Antibody substitutions against a ribbon-helix-helix protein

The target was a ribbon-helix-helix domain-containing protein from Alphaproteobacteria.

Target sequence: MNARPRKRSLTLKGHRTSVSLEDAFWTEFQRIAAARGSSVNDLAAEVDAARGLSSGLASAIRVFVLDEVKAGR

Starting antibody Fv, numbered sequentially along each chain: VH: QVQLVESGPEMRKPGESLKISCKTSGYTSTYQRIAWVRQLPGKGLQWMGIIPLLINKARYHPSVQGHVTMSTDSSLTTAYLQWSSLKASDTGIYYCARIKVPGGYGIVLDSWGQGTLVTVSS VL: DIQLTQSPDSLAVSLGERATINCKSSQSFDPEKYFLSVRAWYQHKSGQPPKLLFFWFPGWVSGVSDRFSGSGSGTDFTLTIDNLQAEDVALYYCQHQFEGKFNFGQGTKLEIK

Folding the sequences together gives this model.
Amino acid sequence: MNARPRKRSLTLKGHRTSVSLEDAFWTEFQRIAAARGSSVNDLAAEVDAARGLSSGLASAIRVFVLDEVKAGR
Amino acid sequence: QVQLVESGPEMRKPGESLKISCKTSGYTSTYQRIAWVRQLPGKGLQWMGIIPLLINKARYHPSVQGHVTMSTDSSLTTAYLQWSSLKASDTGIYYCARIKVPGGYGIVLDSWGQGTLVTVSS
Amino acid sequence: DIQLTQSPDSLAVSLGERATINCKSSQSFDPEKYFLSVRAWYQHKSGQPPKLLFFWFPGWVSGVSDRFSGSGSGTDFTLTIDNLQAEDVALYYCQHQFEGKFNFGQGTKLEIK
């Protein structure tokens, strides 16, 4: 699996944006969304809302994925 | 302990509006989600929709899409279910429930409110 | 949309005996996509909200009580209640969530014979 971050398109609250994420994080984020019946955009919107102003969205998504995987989710 | 407390019983006529509430309390995670489930007379449990409290954007079961609206308050502790125009067929008990993600394999409803009886009749 | 059919629609079982309720899902477990699926049983007593009894994935079970157990594979799964007690009189609902689809069975009424 390529370790380089790759640009991923998202739509958050009607606005286009992008994040740079490595395939490993992006694939796992998609798995988590699918398992929960959420779209990737909606899960990203939740992470965005939870992070507030403390970190960038890509970093927040990586931490979210890490936390969920560590909890066995 | 997580508790979900729903608003009290409601009586309405067809065509009237209604908004019922589900207040959460106790320990909650950042990614709290609430499901609405109804039981119509003589029927079993029917899933209506799911709303994440953080983003105030619900996903609806097709049978209720366009008929009800789910929302949250600014404090992110209360979920709402509302009708702009009730029908007699909306008579039933409406439950809210907390969504739990059991080890990454989807969702279950691990805590339930006491239910709100909604009666719609002429 | 996932369809769930419970059998029987109702049953009466003597105190202290075993009750078994079956659920058949239109959606099977996909062994390559097991992470998209969870099965659960709910108890709904008159005058009370529904209660989650337990849930499981292939190979994992949580929320198990002493007298309540589940089993199953493919499209079929069961709830077993051992040593039936008067407090177990209720409606029982199965649930199968798969790929964001989320439905309940029609319910099974359990009574004391």
């Amino acid at each position: 699996m390529n370790a380089r971050p790759r640009k991923r398109s998202l739509t958050l609250k009607g606005h286009r944006t992008s994040v740079s994420l490595e395939d490993a994080f992006w694939t796992e984020f998609q798995r988590i969304a699918a398992a929960r019946g959420s779209s990737v955009n909606d899960l990203a919107a939740e992470v965005d809302a939870a992070r507030g102003l403390s970190s960038g969205l890509a970093s927040a998504i990586r931490v979210f994925v890490l936390d969920e995987v560590k909890a066995g989710r | 302990q997580v508790q979900l407390v729903e608003s009290g019983p409601e009586m309405r006529k067809p065509g009237e509006s209604l908004k019922i509430s589900c207040k959460t309390s106790g320990y909650t995670s950042t990614y709290q989600r609430i499901a609405w489930v109804r039981q119509l007379p003589g029927k079993g449990l029917q899933w209506m929709g799911i709303i994440p409290l953080l983003i105030n954007k619900a996903r609806y079961h097709p049978s209720v899409q366009g008929h009800v609206t789910m929302s949250t308050d600014s404090s992110l502790t209360t979920a709402y279910l509302q009708w702009s125009s009730l029908k007699a067929s909306d008579t039933g008990i409406y439950y809210c429930a907390r969504i739990k993600v059991p080890g990454g394999y989807g969702i279950v409803l691990d805590s339930w409110g006491q239910g709100t009886l909604v009666t719609v009749s002429s | 949309d996932i369809q769930l059919t419970q059998s029987p629609d109702s049953l009466a079982v003597s105190l202290g005996e075993r009750a078994t309720i079956n659920c058949k899902s239109s959606q099977s477990f996909d062994p390559e996509k097991y992470f998209l699926s969870v099965r659960a049983w709910y108890q709904h007593k008159s005058g009370q909200p529904p209660k989650l009894l337990f849930f499981w994935f292939p190979g994992w079970v949580s929320g198990v009580s002493d007298r309540f157990s589940g089993s199953g594979s493919g499209t079929d799964f069961t709830l077993t209640i051992d040593n039936l007690q008067a407090e177990d009189v209720a409606l029982y609902y199965c649930q199968h969530q798969f790929e964001g689809k989320f439905n309940f069975g029609q319910g099974t009424k359990l009574e004391i014979k």

All structures and outcomes described here were predicted by computer, and binding was never measured.

1. Heavy-chain Y to F at position 31, with V to I at position 101, underperformed the starting design, the initial reference, in silico. Like the tyrosine, F31 lay against target E46, V47, A50 and F64, while I101 kept the valine's contacts with target R36 and R73. These unchanged contacts did not explain the loss, and neither substitution was kept.

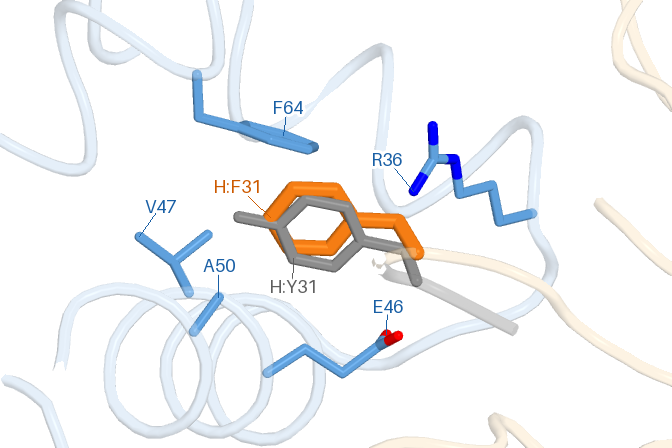
Heavy-chain Y to F at position 31, with the old side chain gray, the new one orange, and target R36, E46, V47, A50 and F64 blue. Only one of the repeated predictions is pictured each time, with dashes for its possible hydrogen bonds; the text follows the consensus of the predictions, so the two can differ.

2. Light-chain L to F at position 36 was disfavored by the calculation. The leucine had rested on target A34, and the ring also reached R31 and A35 of that helix. Touching more of the target did not make a better design, and the leucine stayed.

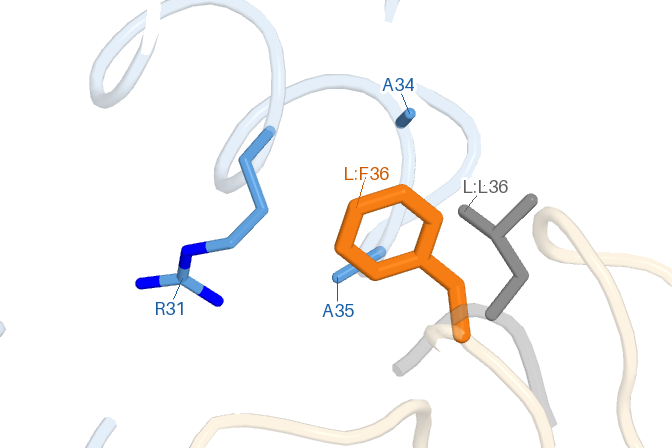
Light-chain L to F at position 36, with target R31, A34 and A35.

3. Heavy-chain I to F at position 55 made predicted binding much weaker. The isoleucine, in CDR-H2, had fitted against target D42, A45 and E46, whereas the mutant could not be placed reliably. This helical surface may have needed isoleucine's particular shape, and the reference stood.

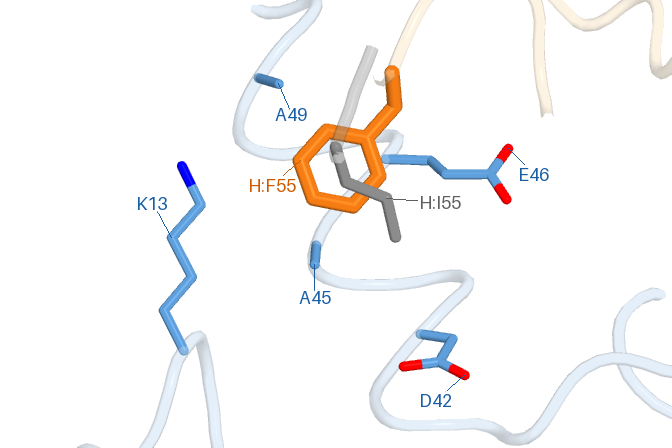
Heavy-chain I to F at position 55, with target D42, A45, E46 and A49.

4. Heavy-chain I to T at position 55, with light-chain L to I at position 36, underperformed badly in silico and was dropped. No dependable complex emerged. Threonine offered less nonpolar surface for target D42, A45 and E46, but altered branching beside target A34 could also have contributed.

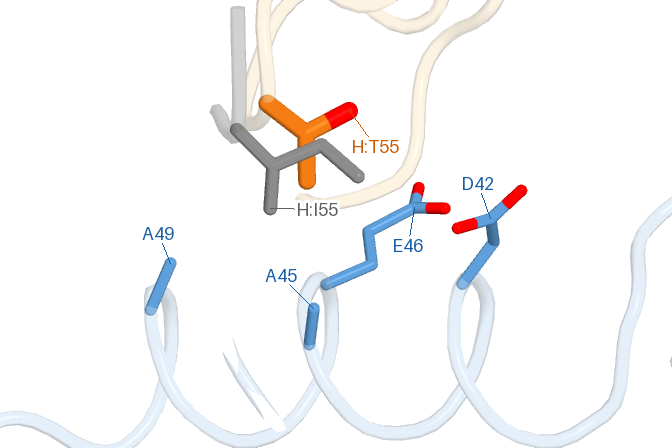
Heavy-chain I to T at position 55, with target D42, A45, E46 and A49.

5. With heavy-chain G to S at position 106 and I to F at position 107, the modelled interaction got weaker. S106 only grazed target A35 and R36, and F107 lost the isoleucine's faint contact with them. The hydrogen bond from the heavy-chain G104 backbone to target R31 also disappeared, as did light-chain L36's contact with target A34, suggesting a shift beyond the substituted sites. Both substitutions were discarded.

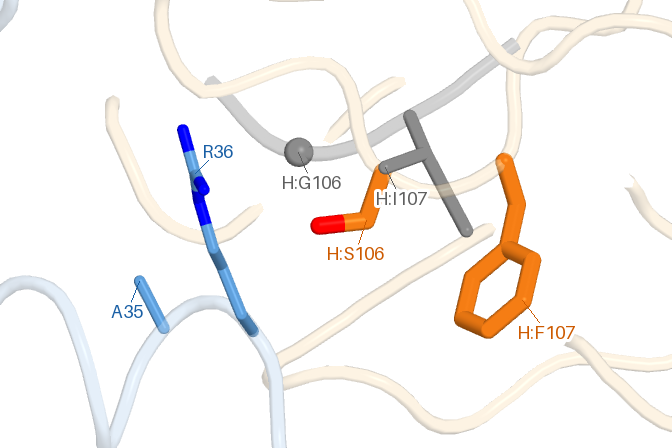
Heavy-chain G to S at position 106 and I to F at position 107, with target A35 and R36 and the old binder overlaid on the new pose.

6. Heavy-chain Y to G at position 105 outperformed the reference in silico and was carried forward. The tyrosine had only brushed target A35, and the glycine made similarly slight contact with target G72. The gain came despite losing the hydrogen bond between heavy-chain G104 and target R31. Glycine allows unusual backbone angles, so CDR-H3 may have settled more comfortably.

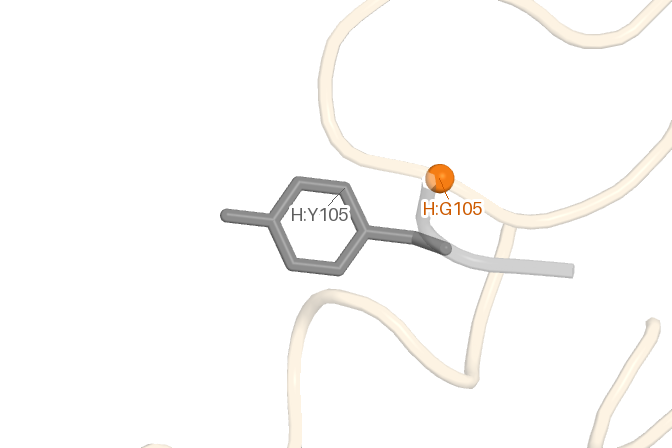
Heavy-chain Y to G at position 105, with no target residue near enough to show.

7. Heavy-chain Y to N at position 31, with light-chain G to N at position 100, was strongly disfavored by the calculation. Its placement was uncertain, and it was not kept. Small, polar asparagine was probably a poor replacement for a ring covering target V47, A50 and F64, although a new light-chain side chain might also have crowded target A35, R36 and G37.

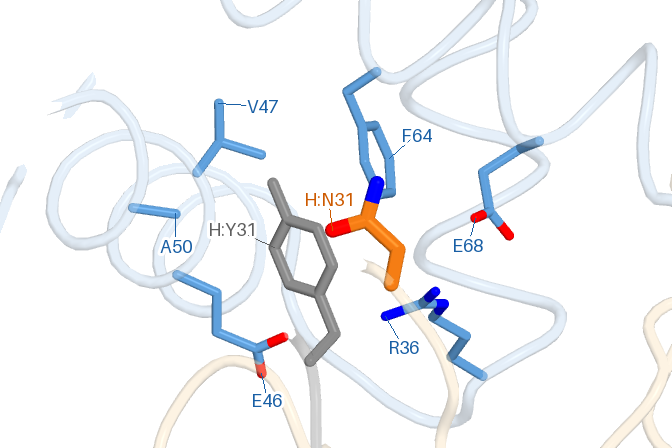
Heavy-chain Y to N at position 31, with target E46, V47, A50 and F64.

8. For heavy-chain P to I at position 52 with G to S at position 103, predicted binding was stronger, and this mutant became the reference. Position 52 still leaned on target E46, and position 103 still skimmed target A71 and G72, so the contacts gave no explanation. Replacing proline or glycine changes a loop's backbone preferences, and either substitution could have helped that way.

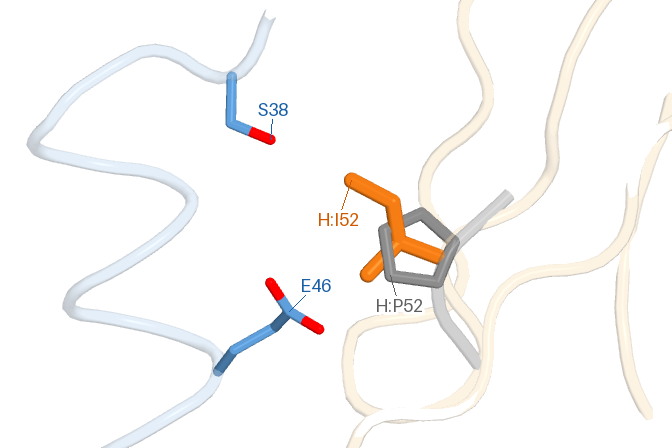
Heavy-chain P to I at position 52, with target S38 and E46.

9. Light-chain E to M at position 99 left predicted binding essentially unchanged. The glutamate, in CDR-L3, had lain loosely beside target A34 through G37, while methionine settled against A34. The added nonpolar contact brought no clear benefit and was not retained.

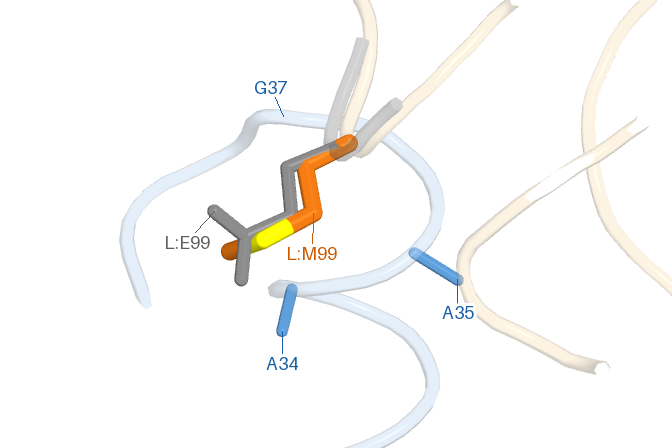
Light-chain E to M at position 99, with target A34, A35 and G37.

10. After heavy-chain R to K at position 33 and V to L at position 101, the modelled interaction got much weaker, with no trustworthy pose. In the reference, which stood, R33 rested against target R36, hydrogen-bonded to S38 and formed a salt bridge with E46. Lysine kept the charge but perhaps lacked the reach and hydrogen-bonding geometry. The larger leucine beside target R36 and R73 may have shared the blame.

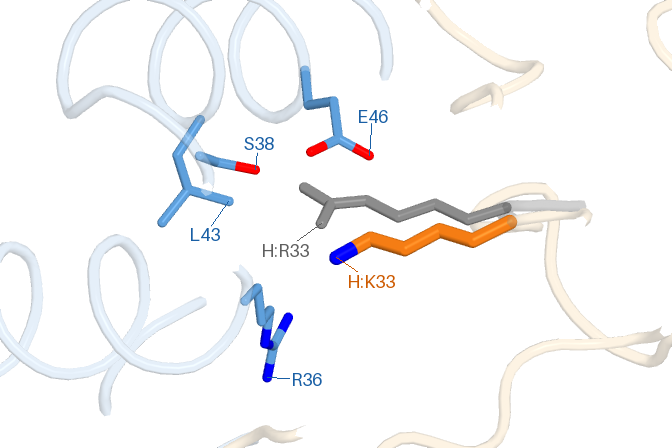
Heavy-chain R to K at position 33, overlaid on the earlier pose, with target R36, S38, L43 and E46.

11. Heavy-chain G to K at position 104, with G to F at position 106, underperformed in silico and was set aside. In the reference, G104 made a backbone-to-backbone hydrogen bond with target G72, and G106 grazed target A35. Neither replacement held a consistent contact, so the loop may have needed glycine's flexibility to approach closely.

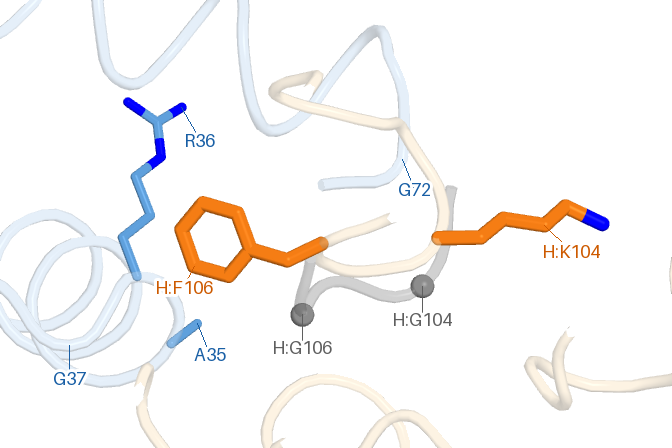
Heavy-chain G to K at position 104 and G to F at position 106, with target A35, R36, G37 and G72.

12. Heavy-chain I to R at position 52, with I to M at position 55, gave far weaker predicted binding and no reliable complex. Both isoleucines had pressed against target E46, with I55 also covering D42 and A45, and both stayed. Although this surface was acidic, compact nonpolar shapes may have suited it better than long, flexible side chains, even a positive one.

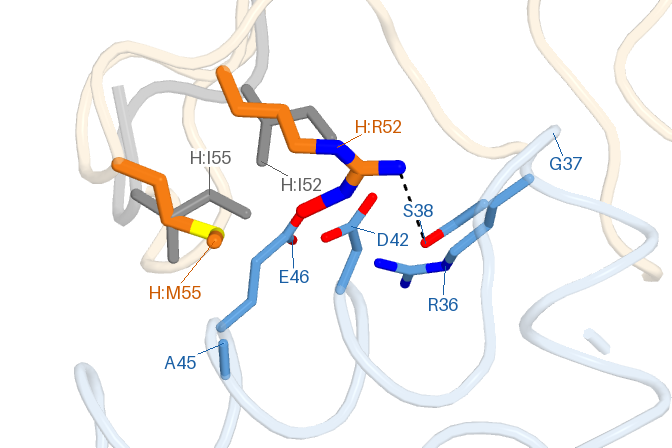
Heavy-chain I to R at position 52 and I to M at position 55, with target S38, D42, A45 and E46.

13. Heavy-chain R to M at position 33 was heavily disfavored by the calculation and rejected. This substitution alone sufficed to make the pose uncertain. Methionine could offer nonpolar contact to target R36 but could not reproduce the bonds to S38 and E46, suggesting that these polar interactions anchored the antibody.

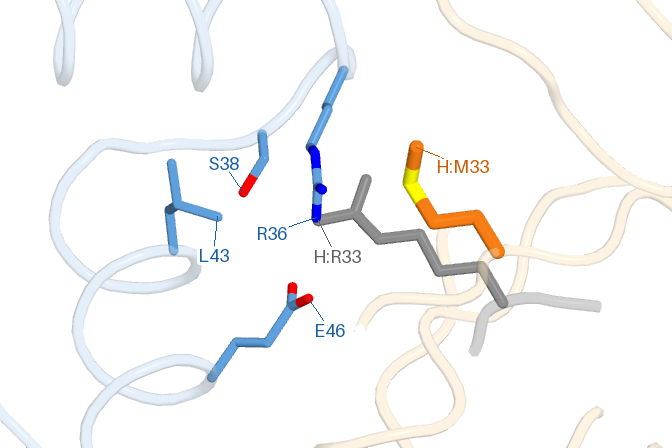
Heavy-chain R to M at position 33, with target R36, S38, L43 and E46.

14. Heavy-chain R to V at position 33, with P to L at position 102, greatly underperformed in silico, leaving the reference unchanged. Again no convincing pose was found. The proline had only skirted target G72 and R73, so losing the arginine's bonds probably sufficed, though an effect of L102 could not be excluded.

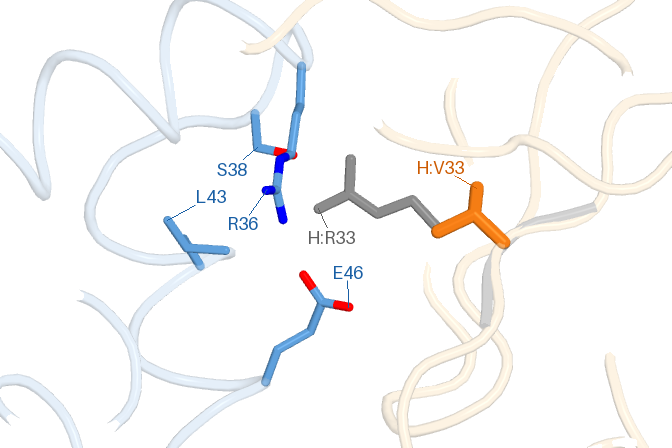
Heavy-chain R to V at position 33, overlaid on the earlier pose, with target R36, S38, L43 and E46.

15. Heavy-chain V to A at position 101 roughly matched the reference in silico and was not adopted. The shorter side chain nearly lost touch with target R36 and R73, while light-chain F35 gained contact with target A35. Either the valine's contacts contributed little or the new one compensated.

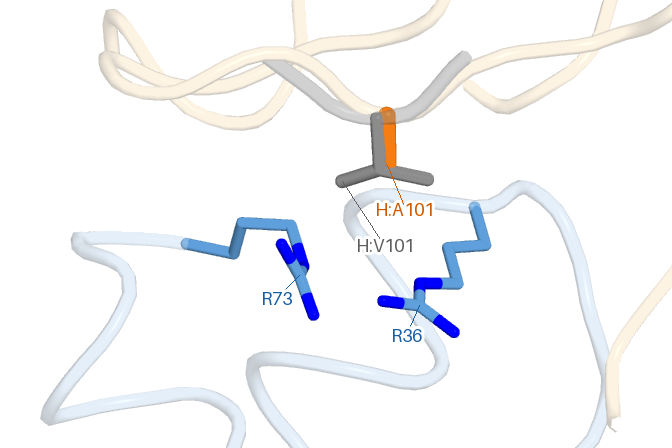
Heavy-chain V to A at position 101, with target R36 and R73.

16. With light-chain F to W at position 35, the modelled interaction stayed about the same. Both rings lay against target R31, so the larger one apparently added nothing useful, and phenylalanine remained.

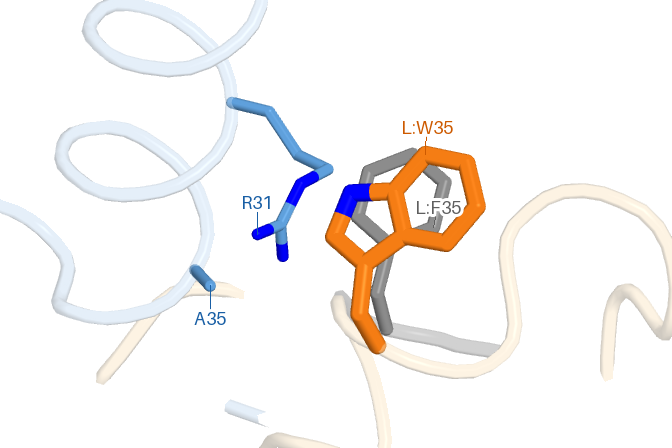
Light-chain F to W at position 35, with target R31 and A35.

17. Heavy-chain S to Y at position 29, with I to L at position 107, was favored by the calculation, and both were kept. Neither original residue had held a consistent contact in the reference. Y29, in CDR-H1, hydrogen-bonded to target R36 and E68 and lay against E68 and R73, as suits a long ring tipped with a hydroxyl. L107 settled against target R36, which heavy-chain V101 released. Either substitution could have supplied the gain.

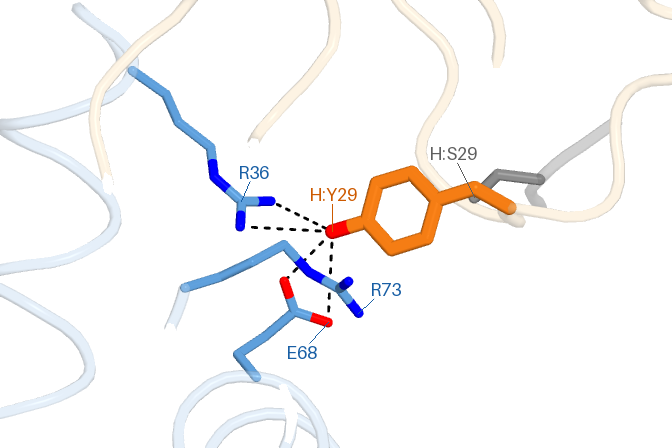
Heavy-chain S to Y at position 29, with target R36, E68 and R73.

18. Heavy-chain L to V at position 54, with R to E at position 59, made predicted binding much weaker and was discarded. Valine kept the leucine's contacts with target E46 and A49 but fell short of A50. R59 had rested on target G37 and hydrogen-bonded to its backbone, whereas E59 put a negative charge near target D42. Lost contacts and repulsion plausibly outweighed a new contact between light-chain F35 and target A35.

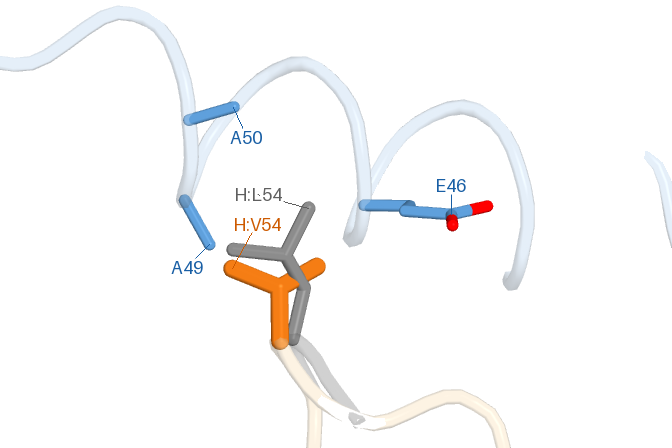
Heavy-chain L to V at position 54, with target E46, A49 and A50.

The best design was mutant 17, which far outperformed the start in silico. Its substitutions were all in the heavy chain: S to Y at position 29, P to I at position 52, G to S at position 103, Y to G at position 105 and I to L at position 107.

Final sequence: VH: QVQLVESGPEMRKPGESLKISCKTSGYTYTYQRIAWVRQLPGKGLQWMGIIILLINKARYHPSVQGHVTMSTDSSLTTAYLQWSSLKASDTGIYYCARIKVPSGGGLVLDSWGQGTLVTVSS VL: DIQLTQSPDSLAVSLGERATINCKSSQSFDPEKYFLSVRAWYQHKSGQPPKLLFFWFPGWVSGVSDRFSGSGSGTDFTLTIDNLQAEDVALYYCQHQFEGKFNFGQGTKLEIK

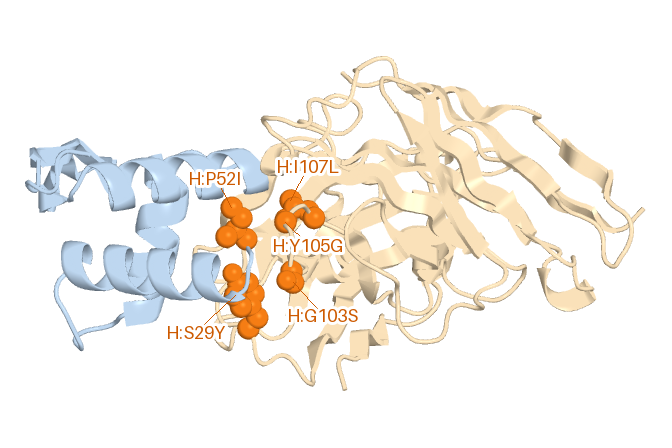
The whole final complex, with the target pale blue, the binder pale orange and side chains that differ from the start as orange spheres.

The predictions favored an interface carried by the heavy chain around target E46. The clearest heavy-chain preferences were arginine at 33, bonding to target S38 and E46, and isoleucine at 55, fitting against target D42, A45 and E46. Paired substitutions supported, less directly, tyrosines at 29 and 31, aliphatic side chains at 52, 54 and 107, and arginine at 59. Heavy-chain K57 formed a salt bridge with target D42 but was never varied. In CDR-H3, glycine was favored at 105 and probably at 104 and 106.

The calculation tolerated heavy-chain A101 and light-chain W35 and M99 without clear gain, and it preferred leucine to phenylalanine at light-chain 36. On the heavy chain, the predictions argued against replacing R33 or I55 and, more tentatively, against shrinking Y31 or L54, adding bulk at the CDR-H3 glycines, or placing a negative charge near target D42.